The surface this nanobody covered on its target, a bacterial HIT family protein, took in the end of one helix, the face of another, and some neighboring loops. The helical face mixed charged and hydrophobic side chains, while the loops offered mostly polar and aromatic ones. The structures and binding effects described here all came from a predictive model, and none from a lab experiment.

Target sequence: MNFQLHPRLEQDCIEIGRLSLSRLLLMNDSQYPWCILVPEREDISEIYQLSPTDQQQLQQESCLLSKTLAEIYNADKMNIAAIGNMVPQLHIHHIVRYRNDRAWPAPVWGQFDAIPYGKKQLKEQISVIKLAMKAALID

Starting nanobody: QVQLVESGGGLVQAGGSLRLSCAASGITVSRYNMAWYRQDPGKQRALVARIYIVGIALYDDSVKGRFTISRDNAKNTVHLQMNSLKPEDTAVYYCNALKGLDSPDYWGQGTQVTVSS

Predicted complex (target, then binder):
Amino acid sequence: MNFQLHPRLEQDCIEIGRLSLSRLLLMNDSQYPWCILVPEREDISEIYQLSPTDQQQLQQESCLLSKTLAEIYNADKMNIAAIGNMVPQLHIHHIVRYRNDRAWPAPVWGQFDAIPYGKKQLKEQISVIKLAMKAALID
Amino acid sequence: QVQLVESGGGLVQAGGSLRLSCAASGITVSRYNMAWYRQDPGKQRALVARIYIVGIALYDDSVKGRFTISRDNAKNTVHLQMNSLKPEDTAVYYCNALKGLDSPDYWGQGTQVTVSS
């Protein structure tokens, strides 16, 4: 196998499933509904390193995920970012924001330590995201 | 002023059915993740069922196959159809409207369901 998920992402996230290009992860921070797309390509740290076809596919997957999360969680805003200073493997954050969330209006980075999901809450969130993304999930 | 008003509770024999209704005002039920919780005597409120904005319904394992949550957007109501009731389903049932993971959320005053053996 040529593609491997970065250990930090594996440690900090729960895998939801796979799309055509990307692995779909849930960040284990219950303060925000927060998913991550990781394009399953070897040695990719930046979007521009993907082929033009994969760049288009990533955009399609990101738009679908963003819309799905906004609808499930009734978002005030979506925050989408690729920030790889600690984890160089290309991964795209998709974070549901509310005008009354703990960090508003700041980006979530550097504000508060993560609060892990409880077991029942985690199972519920994985289930609803899987079901809402069912048509795009390949496994 | 958000109000959630539950109705349809009561006394029923084991094996029977009840249909709970939650009438909402001040919010549109199609714009919230709507849920039913129940509070057993001496316990904290526990999730029974949630219907998401996208139409997905999720259930606690103890009620799967027996309970059905549904939404009537035209009447701005949410329902819980409870079939094959057991004495352990005895509780106060609360309607809940949730926007995000934990807020804002709104609660009704509750309706008592009592299942006699």

Numbering runs sequentially along each chain, without an antibody scheme. Each round was compared with the baseline, meaning the best design up to that point.

Round 1 put lysine in place of Arg31 in the binder's CDR1 and methionine in place of Ile56 in CDR2. Arg31 had hydrogen-bonded to target Asn74, and Ile56 had rested against target Val128, Leu131 and Ala132. Predicted binding was far weaker. The model could not place the variant reliably, so there were no new contacts to read. A flexible methionine may have suited that hydrophobic patch less well than compact isoleucine.

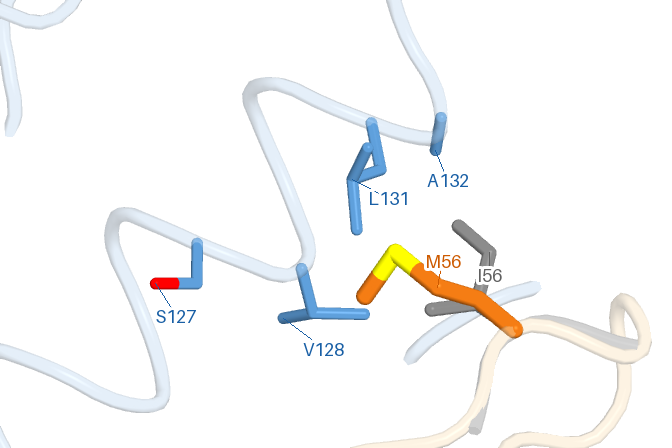
Methionine in place of Ile56, overlaid on the earlier pose near Val128, Leu131 and Ala132, with the old side chain gray, the new one orange and target residues blue. In every panel, a dashed line is a polar contact in that particular model; only those that persist from model to model count as bonds in the text.

Round 2 tried valine in place of Ile53 (CDR2) and arginine in place of Lys99 (CDR3). Both old residues had touched target Asn74, and Lys99 had also met target Tyr98 and formed a salt bridge with target Asp76. Computed binding went down. Arg99 kept those contacts and added a hydrogen bond to the Asn74 backbone, but Val53 only grazed target Glu71, and the salt bridge from binder Asp60 to target Lys120 disappeared. Those losses may have outweighed the gain.

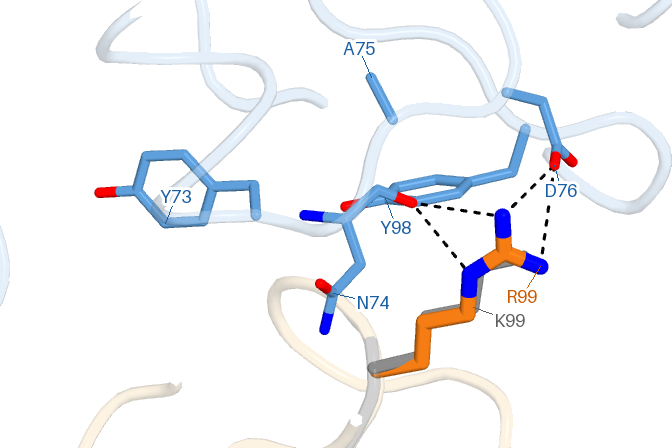
Arginine in place of Lys99, with target Asn74, Asp76 and Tyr98.

In round 3, threonine went in place of Arg31, the partner of target Asn74, and methionine again in place of Ile56 on the hydrophobic patch. The predicted effect was strongly negative, with no dependable binding mode. Suspicion fell on methionine, which this variant shared with the first, although it was never tested alone.

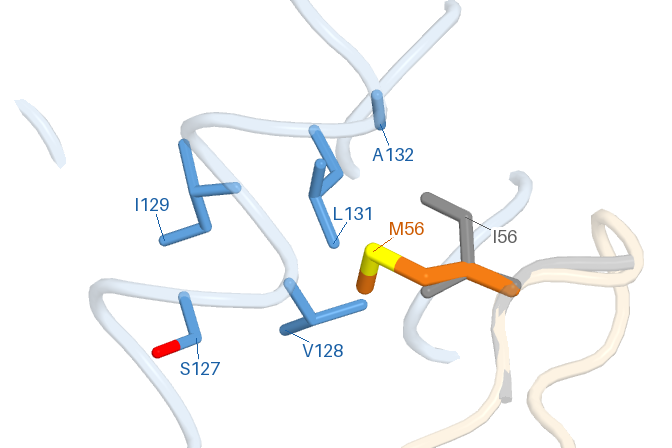
Methionine in place of Ile56, overlaid on the earlier pose beside target Val128, Leu131 and Ala132.

Round 4 paired glutamate in place of Ile53, next to target Asn74, with tyrosine in place of Leu101. That CDR3 leucine had nestled among target Pro33, Tyr73, Tyr117 and Gln125. The pair was predicted to destabilize the complex severely, and the pose became uncertain. Tyrosine may have been too bulky for the pocket, or the new acid may have sat too near target Glu71.

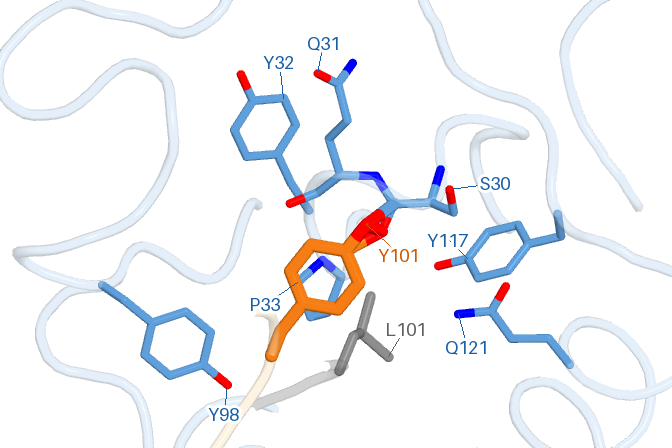
Tyrosine in place of Leu101, with target Pro33, Tyr98 and Tyr117.

Round 5 made one mutation, leucine in place of Tyr52. This CDR2 tyrosine had lain against target Ile72, Glu124 and Val128 and hydrogen-bonded to Glu124. Computed binding dropped sharply, and no convincing pose emerged. Leucine has neither the flat ring nor the hydroxyl, so hydrophobicity alone was apparently not enough here.

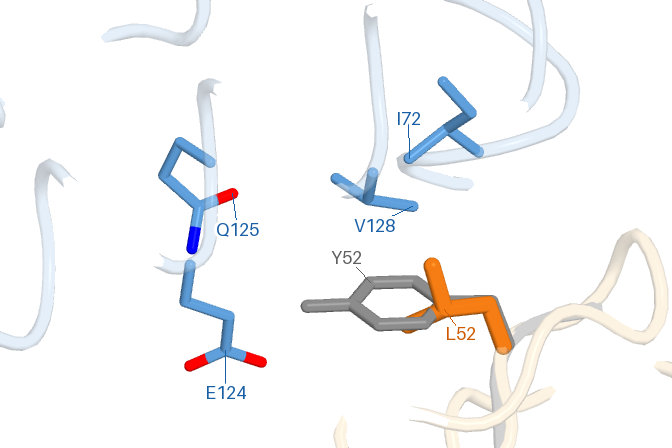
Leucine in place of Tyr52, overlaid on the earlier pose near target Ile72, Glu124 and Val128.

Round 6 used arginine in place of Tyr52 and leucine in place of Lys99, replacing the ring on target Ile72 and Val128 and the charge paired with target Asp76. Predicted binding was much weaker. The variant's position was unresolved, but leucine could not have kept the salt bridge, and arginine would have brought charge onto a partly hydrophobic spot.

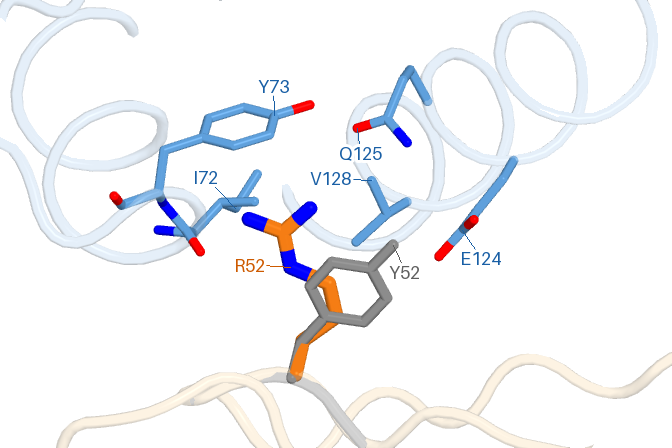
Arginine in place of Tyr52, overlaid on the earlier pose beside target Ile72, Glu124 and Val128.

For round 7, the mutations were glutamine in place of Asn33 in CDR1, which had hydrogen-bonded to the backbone of target Ile72, and serine in place of Tyr52, which had also contacted Ile72. A large negative effect was predicted, again without a trustworthy pose. Serine probably left the ring's space empty, and the longer glutamine may have overshot its partner.

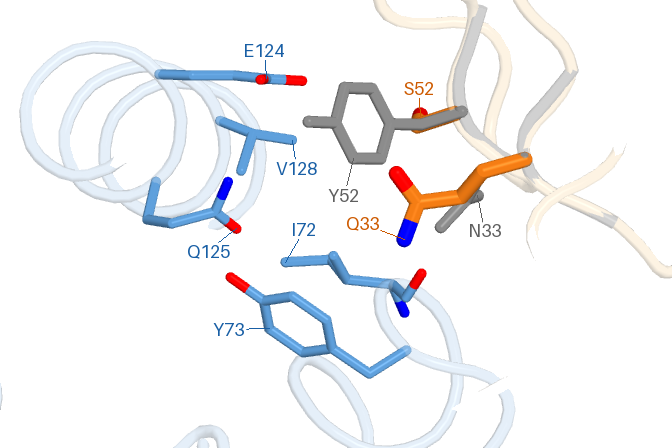
Serine in place of Tyr52 and glutamine in place of Asn33, overlaid on the earlier pose near target Ile72, Tyr73 and Glu124.

Round 8 tested histidine in place of Arg50, the CDR2 residue that had formed a salt bridge with target Glu124. This was predicted to destabilize the complex greatly, and the model settled on no clear arrangement. Histidine is shorter and mostly uncharged at neutral pH, so it likely could not maintain the pairing.

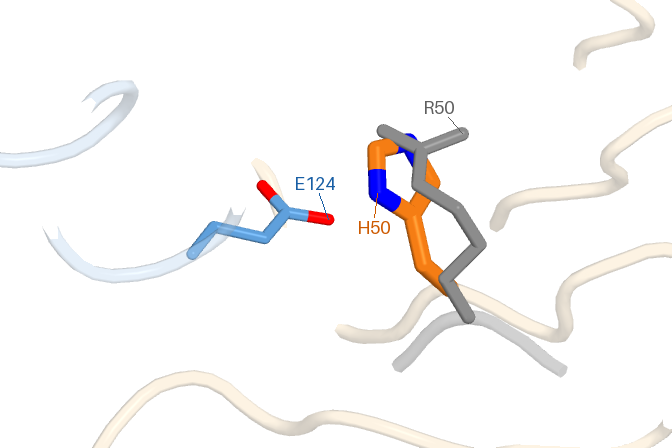
Histidine in place of Arg50, with target Glu124.

Round 9 combined leucine in place of Ile53, beside target Asn74, with lysine in place of Leu58, which had lain along target Glu124, Ser127 and Val128. Computed binding fell steeply, leaving the pose in doubt. Lysine may have lost hydrophobic contact while bringing a positive charge near target Lys123, though the change at 53 could also have mattered.

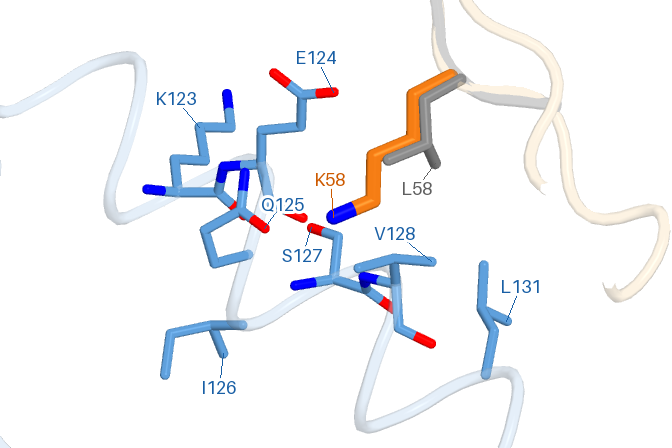
Lysine in place of Leu58, overlaid on the earlier pose along target Lys123, Glu124, Ser127 and Val128.

Round 10 placed glycine in place of Asp102, a CDR3 residue with no consistent target contact. Predicted binding was stronger, and this design became the baseline. Gly102 merely brushed target Gln31, Tyr98 and Asp101, but binder Ser103 now leaned on Tyr98, and binder Arg50 gained packing against target Glu124. Removing an acid near the target's Asp101 may have eased repulsion, or glycine's flexibility may have let the loop settle.

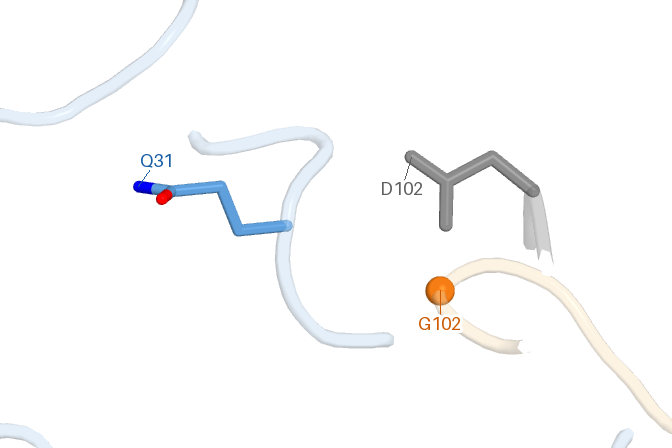
Glycine in place of Asp102 near target Gln31, with the old binder overlaid on the new pose.

Round 11 brought arginine in place of Tyr52, at target Ile72, Glu124 and Val128, and glutamate in place of Leu101, in the pocket by target Pro33 and Tyr117. The predicted effect was heavily negative, and no pose could be trusted. Both mutations put charge against nonpolar surface, which was plausibly costly.

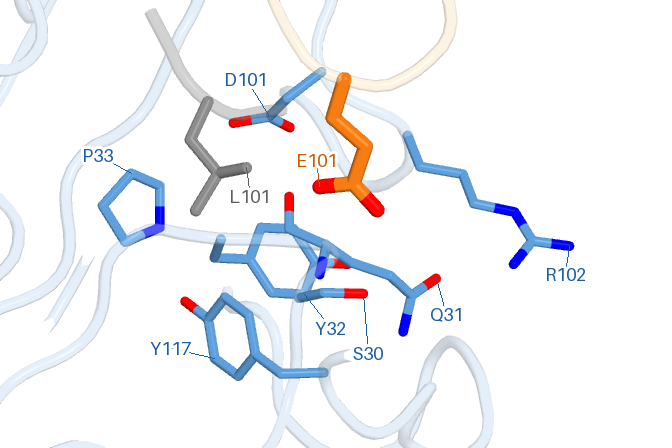
Glutamate in place of Leu101, overlaid on the earlier pose near target Pro33 and Tyr117.

Round 12 set isoleucine in place of that same Leu101 and glutamate in place of Gly102, which had only skimmed the target's loops. Computed binding went down a long way. Ile101 touched target Pro33, Tyr117, Gln121 and Gln125, Glu102 hydrogen-bonded to Gln121, and the backbone of binder Lys99 bonded to target Tyr98. However, binder Ser103 left Tyr98 and binder Asp60 lost its salt bridge. Returning an acid to 102 may have undone glycine's benefit, despite the new hydrogen bonds.

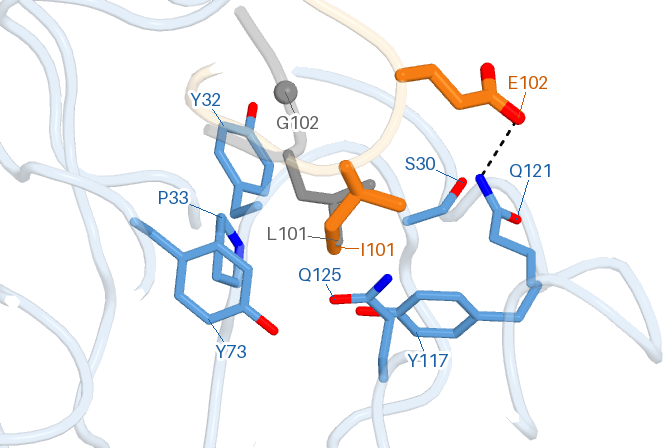
Isoleucine in place of Leu101 and glutamate in place of Gly102, with target Pro33, Tyr117, Gln121 and Gln125.

Round 13 introduced serine in place of Lys99, the partner of target Asp76, and threonine in place of Ser103, which had touched target Tyr98. Predicted binding was weaker. Ser99 hardly reached Tyr98, Thr103 contacted target Asn100 instead, and binder Leu101 slipped off target Gln125. Losing lysine's charge and reach seemed the likelier cause.

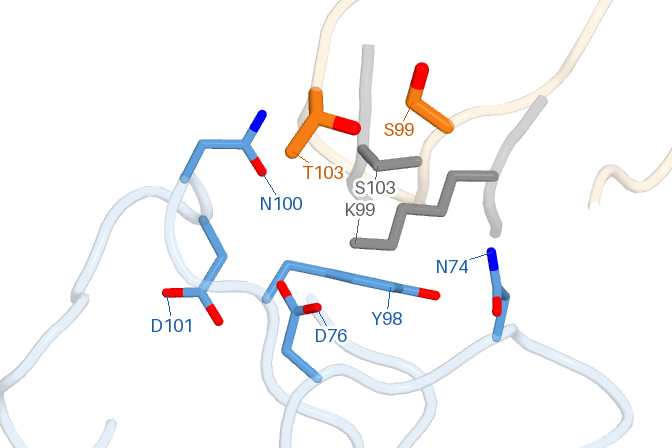
Serine in place of Lys99 and threonine in place of Ser103, with target Asp76, Tyr98 and Asn100.

Round 14 had phenylalanine in place of Leu58, on target Glu124, Ser127 and Val128, and isoleucine in place of Leu101, among target Pro33, Tyr73, Tyr117 and Gln125. The pair was predicted to stabilize the complex, and both were carried into the baseline. Phe58 covered Glu124 and Ser127, while Ile101 met target Ser30, Tyr117, Gln121 and Gln125. The backbone of binder Gly100 gained a hydrogen bond to target Tyr98, though binder Arg50 lost its packing on Glu124. A better-seated CDR3 or the broader ring could have explained the gain. Either way, it suggested that Glu102 had been the problem in round 12.

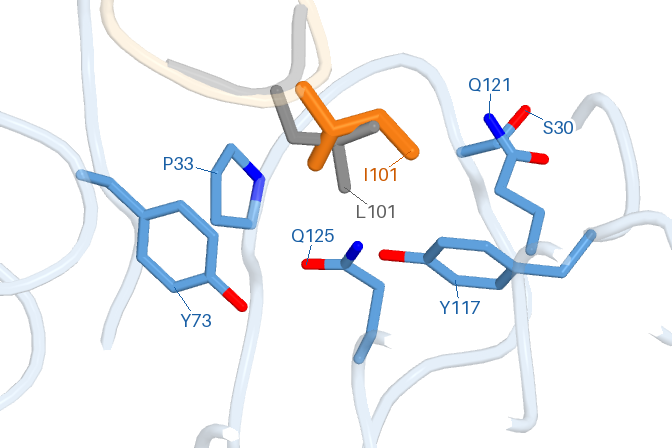
Isoleucine in place of Leu101, with target Ser30, Tyr117, Gln121 and Gln125.

Round 15 tried tyrosine in place of Phe58, over target Glu124 and Ser127, and glutamate in place of Lys99, opposite target Asp76. The predicted effect was negative. Tyr58 kept the same contacts, but Glu99 had no salt bridge and only faintly touched target Tyr73, Asn74 and Tyr98. Binder Gly100 lost its hydrogen bond, and binder Ile101 left target Tyr117 and Gln121. Repulsion from Asp76 may have loosened the loop.

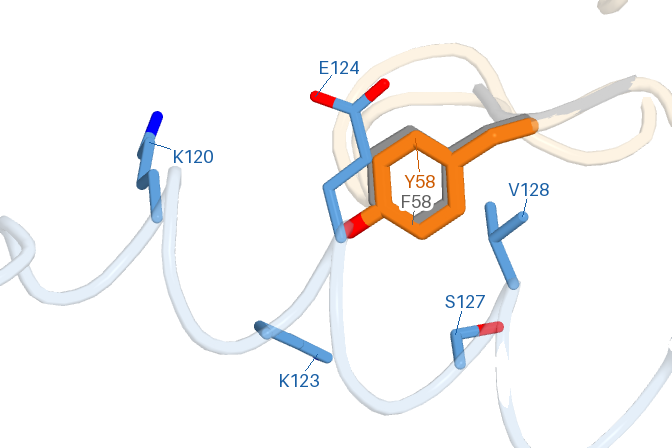
Tyrosine in place of Phe58, with target Lys123, Glu124 and Ser127.

In round 16, phenylalanine stood in place of Tyr52, the hydrogen-bond partner of target Glu124, and serine in place of Ile101, which had touched target Ser30, Tyr117, Gln121 and Gln125. Computed binding declined. Phe52 packed against target Ile72, Glu124 and Val128 without the hydrogen bond, and binder Arg50 regained packing on Glu124. Ser101 bonded to the Ser30 backbone and touched target Pro33, but gave up the other three contacts. The missing hydroxyl at 52, the emptier pocket, or both could have been responsible.

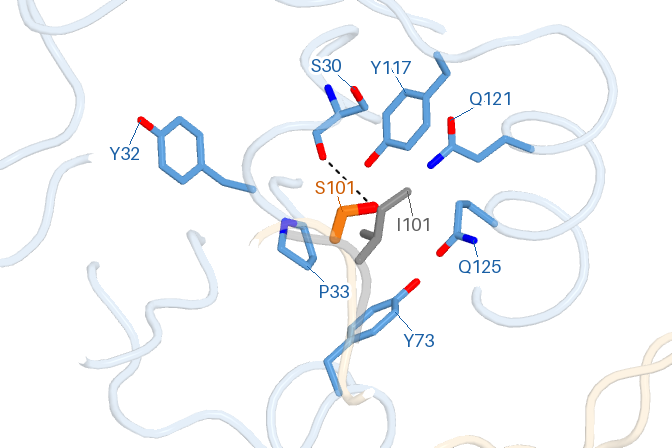
Serine in place of Ile101, with target Ser30, Pro33, Tyr117 and Gln125.

Round 17 tested histidine in place of Pro104, a CDR3 residue resting on target Asn100. Predicted binding was essentially unchanged, so the baseline kept proline. His104 made only glancing contact with Asn100, suggesting that this position contributed little.

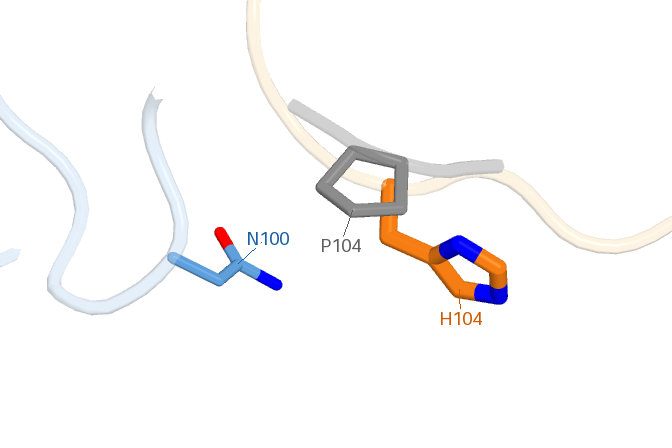
Histidine in place of Pro104, with target Asn100.

Round 18 put lysine in place of Arg31, whose backbone had hydrogen-bonded to target Asn74, and serine in place of Ile53, which had packed against Asn74. Computed binding went up, and both mutations were kept. Ser53 hydrogen-bonded to Asn74 and to the backbone of target Glu71, while Lys31 scarcely touched Asn74. Binder Asn33 and the backbone of binder Lys99 also gained hydrogen bonds to Asn74, although binder Val54 lost contact with target Ile72. A small hydroxyl side chain plausibly suited this polar helix end, but serine was not tested alone. Lysine's acceptance here pointed further toward methionine as the trouble in round 1.

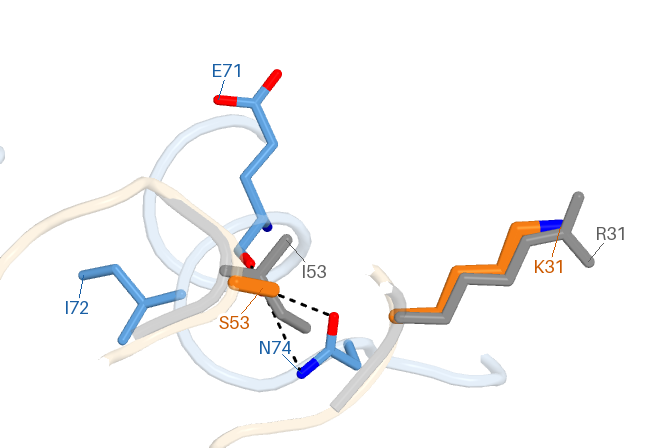
Serine in place of Ile53 and lysine in place of Arg31, with target Glu71, Ile72 and Asn74.

That design was the best overall. It differed from the start by Lys31, Ser53, Phe58, Ile101 and Gly102, and its predicted binding was far stronger, with a confidently modelled interface.

Final nanobody: QVQLVESGGGLVQAGGSLRLSCAASGITVSKYNMAWYRQDPGKQRALVARIYSVGIAFYDDSVKGRFTISRDNAKNTVHLQMNSLKPEDTAVYYCNALKGIGSPDYWGQGTQVTVSS

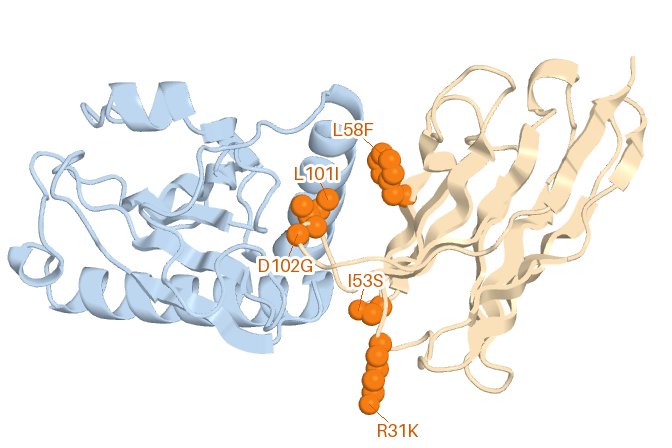
The whole final complex, with the target pale blue, the binder pale orange and side chains that differ from the start as orange spheres.

Along the target's helical face, the predictions favored binder Arg50 pairing with Glu124, and binder Tyr52 covering Ile72 and Val128 while also bonding to Glu124. These gave the clearest evidence, since a single mutation at either was predicted to weaken binding greatly. The favored design also had hydrophobic binder residues Ile56 and Phe58 along the helix, and acidic framework residues Asp60 and Asp61 facing target Lys120 and Lys123, though those acids were never varied.

Around target Asn74, the predictions favored small hydrogen-bonding side chains, binder Asn33 and Ser53, with binder Lys99 reaching target Asp76. Further along CDR3, they favored a branched aliphatic residue at 101 and glycine at 102. They argued most directly against an acid at 102, a nonaromatic residue at 52 and histidine at 50. On the weaker evidence of paired mutations, they also argued against methionine at 56, lysine at 58, losing the positive charge at 99, and an aromatic, charged or very small residue at 101.